The target is Protein yippee-like, from Bilateria: MCEEAVSTNGGHANGGTTNSTNSANGGTMVKTFQAYLPPTNRTYSCVHCRAHLASHDELISKSFQGSQGRAYLFNSVVNVACGQAEERVLLTGLHAVADIYCECCKTPLGWKYEHAFESSQKYKEGKYIIELAHMIKENGWD

The starting design is a 75-residue minibinder: GLAFLKFRAFVLNDGPFDERAFREFVREVSKEEIEEFIAKAERELENYRDREKFRRRFEKALEILRRRLEEVERQ

Predicted structure:
């Protein structure tokens, strides 16, 4: 679910690792690999390990809130693992959400909307929230 | 692609409607996207006529979109 979303949706990022670490090609399990976004994209990275998380081109909205402050809604992300989906009552009603973590360092990042019970909120389904406290602007920003 | 999702995020957002940011967003989309947004928003507005908060936001967004379309067509 989340792994698929991360890797294939990197739909722009091509979870295709750009790099020759071989995990994408085989089962070399001892090697660490991570997806990389194009260096010309304005990129958000994990604040702790600097793994790429999302391109600014995939940003839907800056007007969200998490427990640690502002959060951004993204259409797709890379290098993110999902936890188990759980129902939660959010400010906009009941949702099923899964916490998300940096796949590389396991830092909590935010959540993924799996299901929205209110019809007005269904546009969030399949989309990712990352809290600003967990990311840093890295490549592509002037 | 994302343009209409961004539109929905402005109007269906839980927090306040950021009219200034919305006007900036509207200036960056194409005439064709403005026309598409108007058509889709008019259809979706029917779904929210009993939800006062969202109805008012859709109406304000439509006002902004229609004015922008007039500006673009006037050139």
């Amino acid at each position: 679910m989340c792994e698929e979303a991360v890797s294939t949706n990197g739909g722009h990022a091509n979870g295709g690792t750009t790099n020759s670490t071989n995990s994408a090609n085989g089962g070399t399990m001892v090697k660490t690999f991570q997806a990389y976004l194009p260096p010309t994209n304005r990129t958000y990275s994990c604040v702790h390990c600097r793994a790429h998380l999302a391109s600014h081109d995939e940003l839907i909205s800056k007007s969200f809130q998490g427990s640690q402050g502002r959060a951004y809604l993204f259409n797709s992300v890379v290098n993110v693992a999902c936890g188990q989906a759980e129902e939660r009552v959010l400010l906009t009603g009941l949702h099923a959400v899964a916490d998300i973590y940096c796949e590389c360092c396991k830092t909590p990042l935010g959540w993924k909307y799996e299901h929205a019970f209110e019809s007005s909120q269904k546009y969030k389904e399949g989309k990712y929230i990352i809290e600003l406290a967990h990311m840093i602007k890295e490549n592509g920003w002037d | 692609g994302l343009a209409f999702l961004k539109f929905r995020a402005f109007v269906l957002n839980d927090g306040p409607f950021d009219e200034r940011a919305f006007r900036e967003f509207v200036r960056e989309v194409s005439k064709e996207e403005i026309e598409e947004f108007i058509a889709k928003a008019e259809r979706e507005l029917e779904n929210y006529r009993d939800r006062e908060k969202f109805r008012r936001r859709f109406e304000k967004a439509l006002e902004i979109l229609r004015r922008r379309l007039e500006e673009v067509e006037r050139q």

The binder's first helix lies across the site, with Leu2 on target Glu58 and Asn75, Leu5 and Lys6 on target Ile60, and Arg8 and Leu12 on target Tyr123. In the following loop, binder Asp14 rests on target Leu91 and Thr92. All structures and outcomes here are computed predictions, not measurements.

Is Asp14Pro tolerated without loss of affinity? No, predicted affinity falls sharply. The aspartate's packing on target Leu91 and Thr92 gives way to a binder that cannot be placed reliably. Proline restricts the backbone, perhaps in a way this version of the loop cannot accommodate.

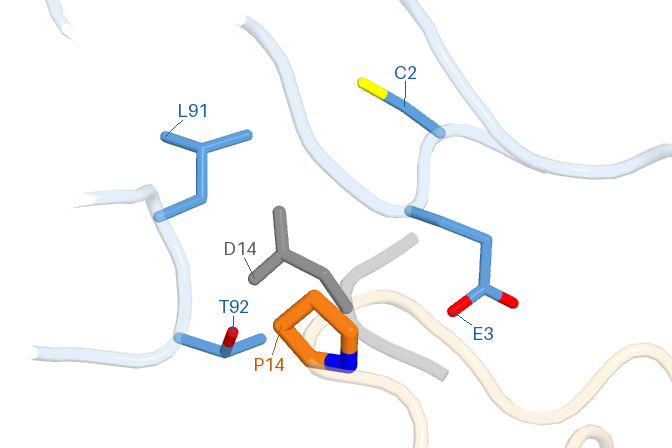
Asp14Pro, with the old side chain gray, the new one orange, and target Cys2, Glu3, Leu91 and Thr92 blue. Dashes in these pictures mark polar contacts in a single prediction; some don't hold up in repeat predictions, and the text doesn't count them.

After Leu5Glu + Leu12Phe, does the binder bind more or less avidly? Less avidly, the prediction says. Glu5 only grazes target Ile60, where leucine packs. Phe12 still meets target Ser120 and Tyr123 but loses the backbone hydrogen bond to Gln121. A charge beside a hydrophobic side chain is a plausible cost, though either swap could be responsible.

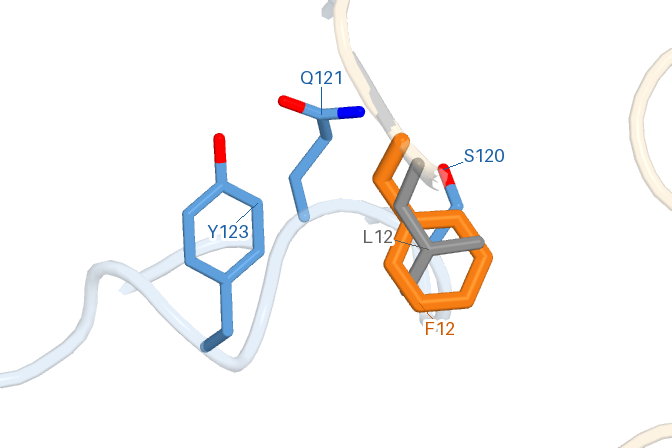
Leu12Phe near target Ser120, Gln121 and Tyr123, with the old binder laid onto the new pose.

Would Leu2Ile hurt the binder's grip? No, predicted binding holds about steady. Isoleucine keeps target Glu58 and Asn75 and adds Ile60, while binder Leu5 reaches target Lys127. The added contacts bring no clear benefit, so the starting design remains the running best.

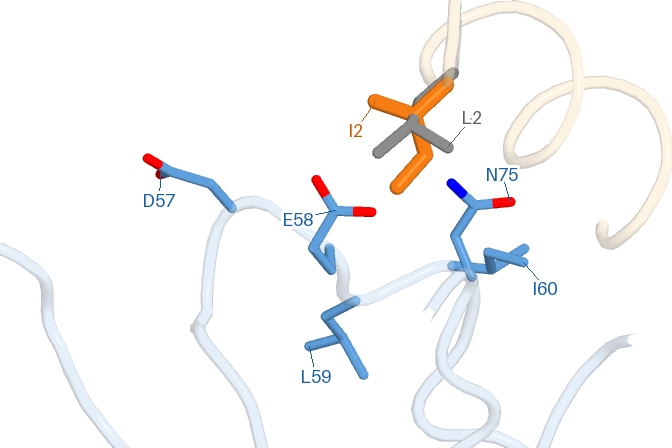
Leu2Ile beside target Glu58, Ile60 and Asn75.

Is Lys6Arg + Asn13Gly tolerated? Yes, and predicted affinity even improves, making this the running best. Arg6 keeps the packing on target Ile60 and adds hydrogen bonds to the backbone of Asp57 and Leu59, a job that suits arginine's several donor groups. Gly13, like the asparagine, hardly meets the target but may let the loop bend differently. Binder Asp14 leaves target Thr92 for Phe64 and a salt bridge with Lys124, while binder Leu2 loses target Glu58. Neither swap can be credited alone.

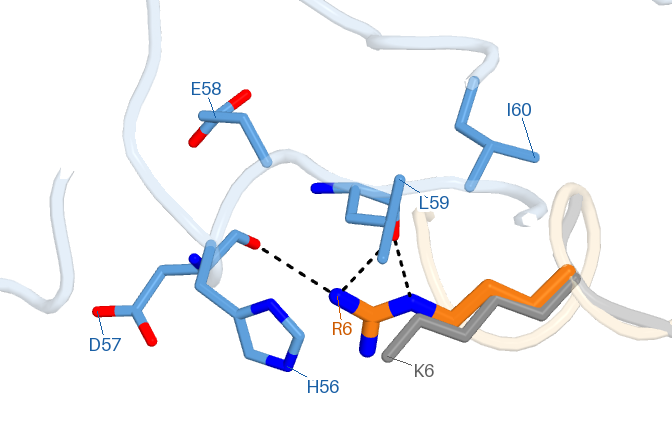
Lys6Arg beside target Asp57, Leu59 and Ile60.

Does Arg6Ile leave the binder more or less avid? Far less, by prediction, and no dependable pose emerges. Isoleucine's side chain cannot donate hydrogen bonds to the backbone of target Asp57 and Leu59, which suggests that hydrophobic bulk near Ile60 is not enough here.

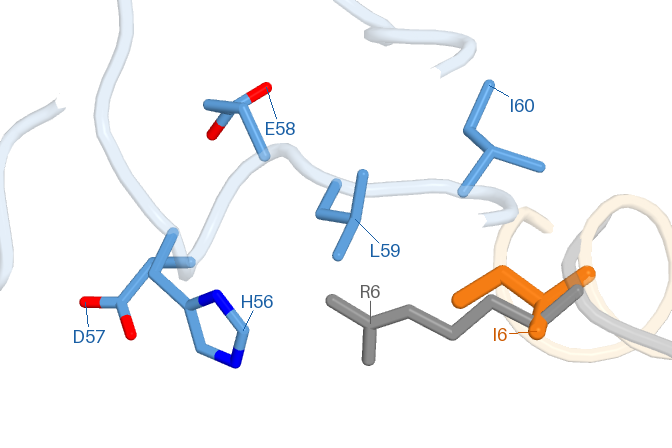
Arg6Ile laid onto the earlier pose, near target Asp57, Leu59 and Ile60.

Would Asp14Pro hurt the grip of the current running best? No, it is predicted to improve it, and the swap is kept. Proline gives up the salt bridge with target Lys124, stays on Phe64 and adds Glu3. The same swap fares badly before Lys6Arg + Asn13Gly, so context matters. Possibly the flexible Gly13 accommodates a rigid neighbour, or Arg6 steadies the helix.

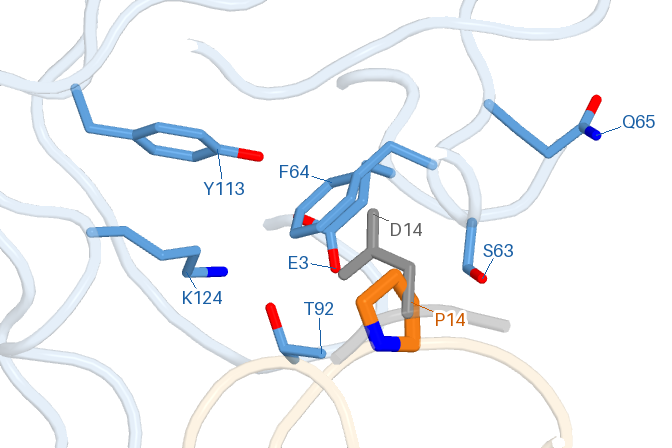
Asp14Pro among target Glu3, Phe64, Thr92 and Lys124.

Is Pro16Gly tolerated without loss of affinity? No, the computed loss is large. Neither residue holds a steady target contact, yet the pose shifts and binder Pro14 loses target Glu3. Pro16 may help by holding the loop in shape, which glycine is poorly suited to do.

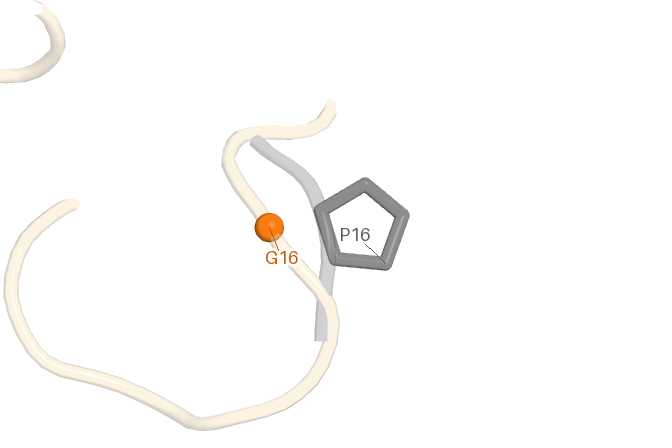
Pro16Gly, with the old binder laid onto the new pose and no target residue close enough to draw.

After Arg8Leu, is binding more or less avid? More avid in the model, and this becomes the running best. Both residues lie against target Tyr123, and binder Leu5 loses target Lys127, so the gain does not come from extra contacts. An uncharged, hydrophobic side chain may simply suit the tyrosine ring better here.

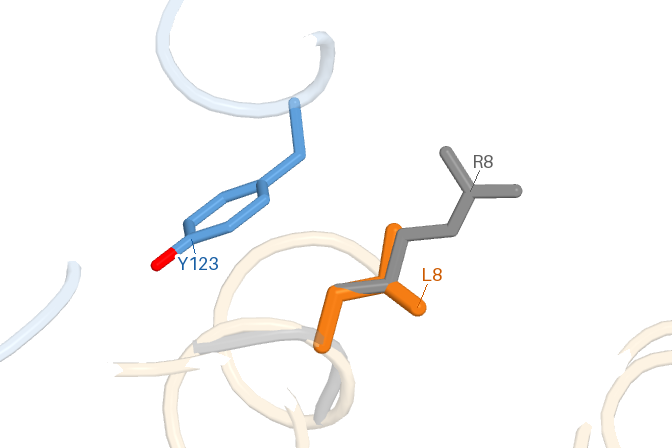
Arg8Leu beside target Tyr123.

Would the Arg6Tyr + Pro16Ile variant hurt the binder's grip? Yes, it is expected to weaken it greatly, and the binder's placement becomes uncertain. Tyrosine is unlikely to reproduce arginine's bonds to the target backbone, and isoleucine lacks the ring that constrains the loop at position 16. Either loss might suffice.

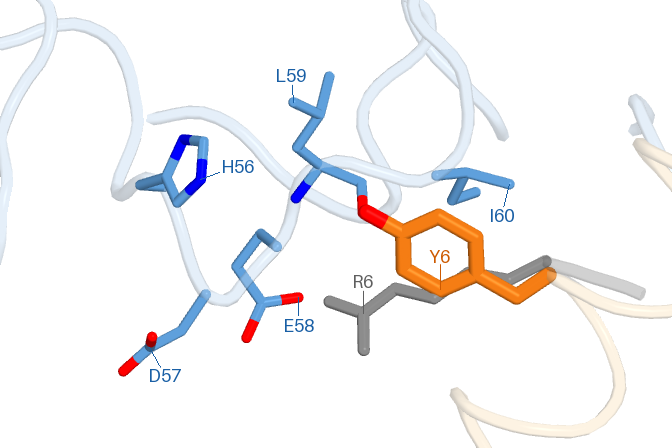
Arg6Tyr near target Asp57, Leu59 and Ile60.

Can the binder tolerate Leu5Met + Pro14Val + Gly15Phe + Arg51Asn? No, modelled affinity drops steeply. Met5 keeps target Ile60 and adds Lys127, and Phe15 packs against target Ser63, which glycine only brushes. However, Val14 leaves target Glu3 and Phe64 for Thr92, and Asn51 loses a faint contact with target Glu118. The loop change is a suspect, but this variant cannot isolate it.

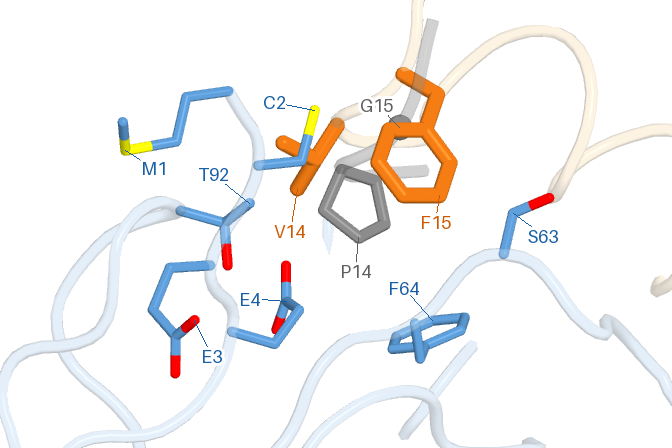
Pro14Val + Gly15Phe near target Glu3, Ser63, Phe64 and Thr92.

After Val26Ala + Glu52Pro, does the binder hold on more or less avidly? Apparently neither, as predicted binding looks unchanged. These positions, in the second and fourth helices, make no lasting target contact before or after. The swaps are not carried forward.

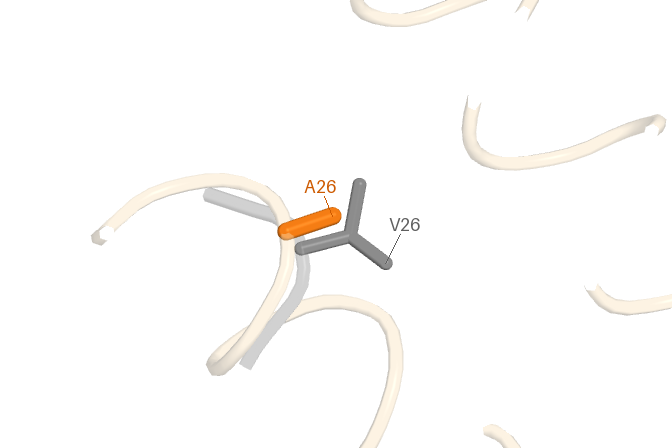
Val26Ala, with no target residue close enough to draw.

Would Pro14Ile loosen the grip? Yes, predicted binding is much weaker. Isoleucine settles on target Leu91 and Thr92 instead of Glu3 and Phe64. Hydrophobic character alone does not seem to replace proline, whose backbone shape may be what matters.

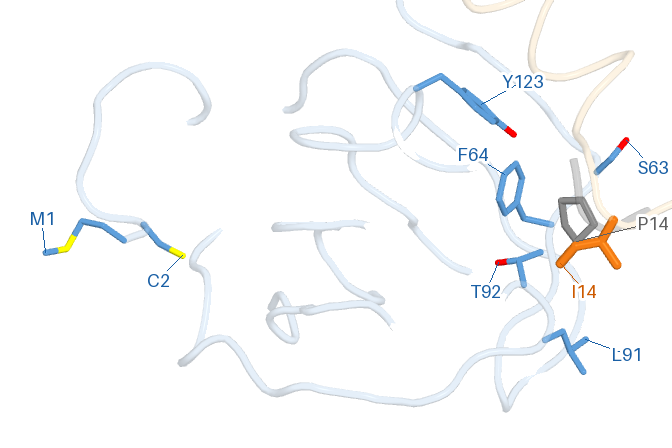
Pro14Ile among target Phe64, Leu91 and Thr92.

Is Gly1Ser + Leu5Asp + Leu12Phe + Ile34Leu tolerated? No, much predicted affinity is lost, and no trustworthy pose remains. In the running best, binder Gly1 and Ile34 have no steady target contact, whereas Leu5 covers target Ile60 and Leu12 meets target Ser120 and Tyr123. Replacing those leucines with an acid and an aromatic ring is the likelier cause, though their effects remain entangled.

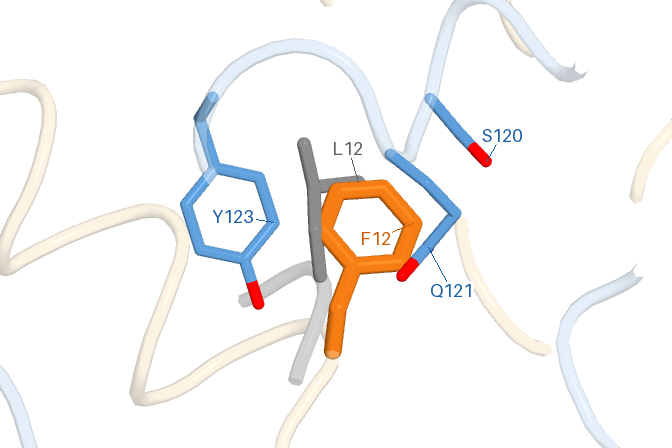
Leu12Phe laid onto the earlier pose, near target Ser120, Gln121 and Tyr123.

Does Pro14Asn make binding more or less avid? Far less, according to the prediction. Asparagine trades target Glu3 and Phe64 for Thr92, much as valine and isoleucine do. That polar and hydrophobic replacements behave alike points again to proline's geometry.

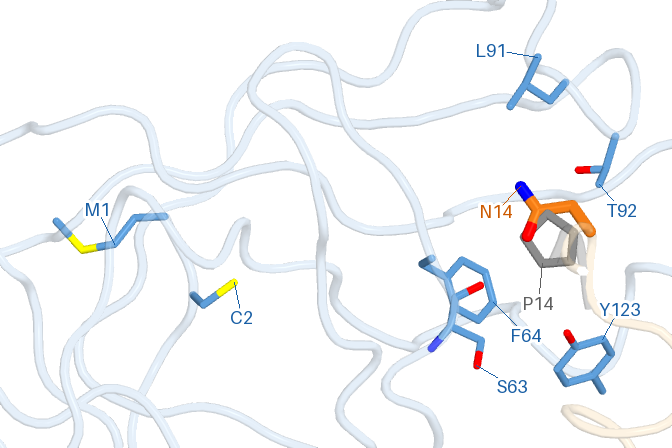
Pro14Asn among target Phe64, Leu91 and Thr92.

Would Leu2Ile + Ala21Glu + Leu45Val + Asp50His hurt the binder's grip? No, it is predicted to strengthen it, and all four swaps are kept. Ile2 sits on target Glu58 and Ile60 rather than Asn75, and binder Leu5 regains target Lys127. The other three positions have no steady target contact either way. Since Leu2Ile alone makes little difference in the starting design, the contacts do not settle which swap helps.

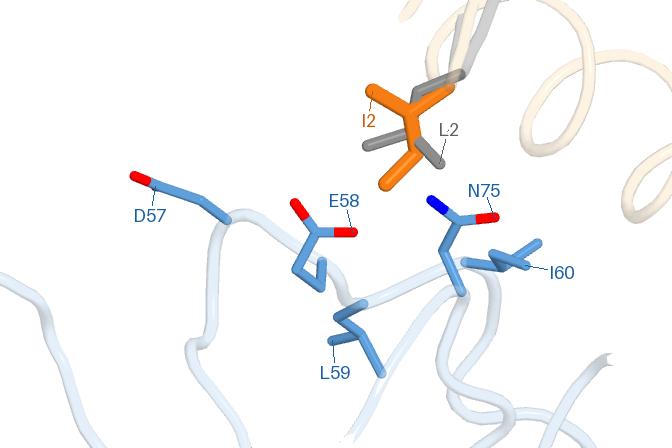
Leu2Ile near target Glu58, Ile60 and Asn75.

Is Arg6Val + Gly13Phe + Gly15Tyr + Phe54Leu tolerated without loss of affinity? No, the predicted loss is large, and the binder cannot be placed with any certainty. In the running best, binder Arg6 bonds to the backbone of target Asp57 and Leu59, the two loop glycines only skim the target, and binder Phe54, in the fourth helix, rests on target Ser120. Valine's side chain cannot make arginine's bonds, and two aromatic rings may crowd the loop, but no single swap can be blamed.

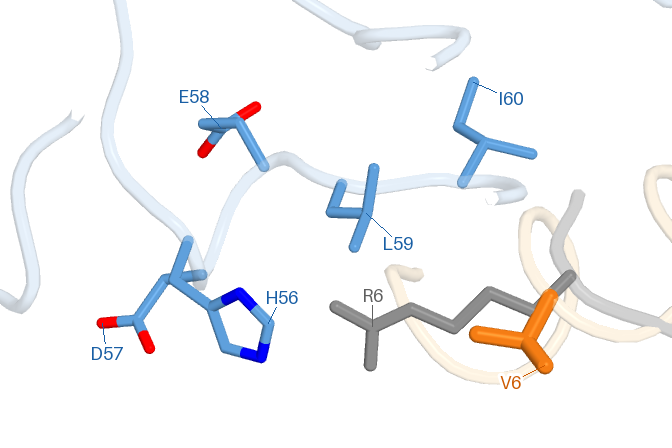
Arg6Val laid onto the earlier pose, near target Asp57, Leu59 and Ile60.

The best design overall carries Leu2Ile + Lys6Arg + Arg8Leu + Asn13Gly + Asp14Pro + Ala21Glu + Leu45Val + Asp50His and is predicted to bind far better than the start: GIAFLRFLAFVLGPGPFDEREFREFVREVSKEEIEEFIAKAEREVENYRHREKFRRRFEKALEILRRRLEEVERQ

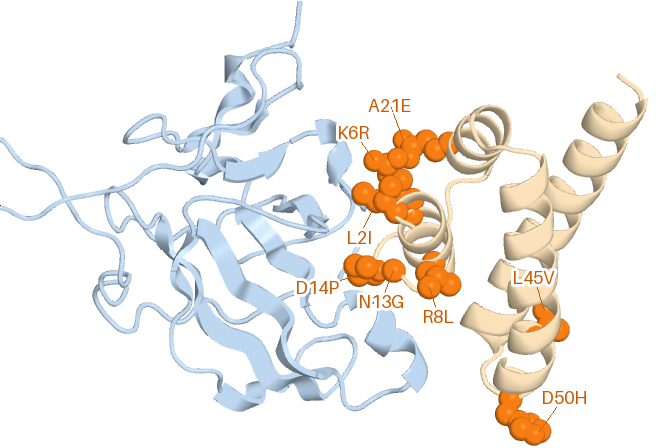
The final complex, with the target pale blue, the binder pale orange, and side chains that differ from the start as orange spheres.

Against this target, the predictions favor a first helix with an aliphatic face: binder Ile2 and Leu5 on target Ile60, and binder Leu8, Ala9 and Leu12 on target Tyr123, with Leu12 also making a backbone hydrogen bond to target Gln121. At position 6 they favor arginine, which bonds to the backbone of target Asp57 and Leu59. With Arg6 and Gly13 in place, they favor proline at 14, which in the final model packs against target Cys2, Glu3 and Phe64 and shares a backbone hydrogen bond with target Met1. Binder Tyr48 and Phe54 on target Ser120, and a salt bridge from binder Arg51 to target Glu118, complete the interface, though none is tested alone.

The predictions argue against isoleucine at 6, glycine at 16 and replacing Pro14 once it fits. Less certainly, since these swaps come in groups, they also disfavor tyrosine or valine at 6, aromatic rings at 13 and 15, and an acid at 5 paired with phenylalanine at 12.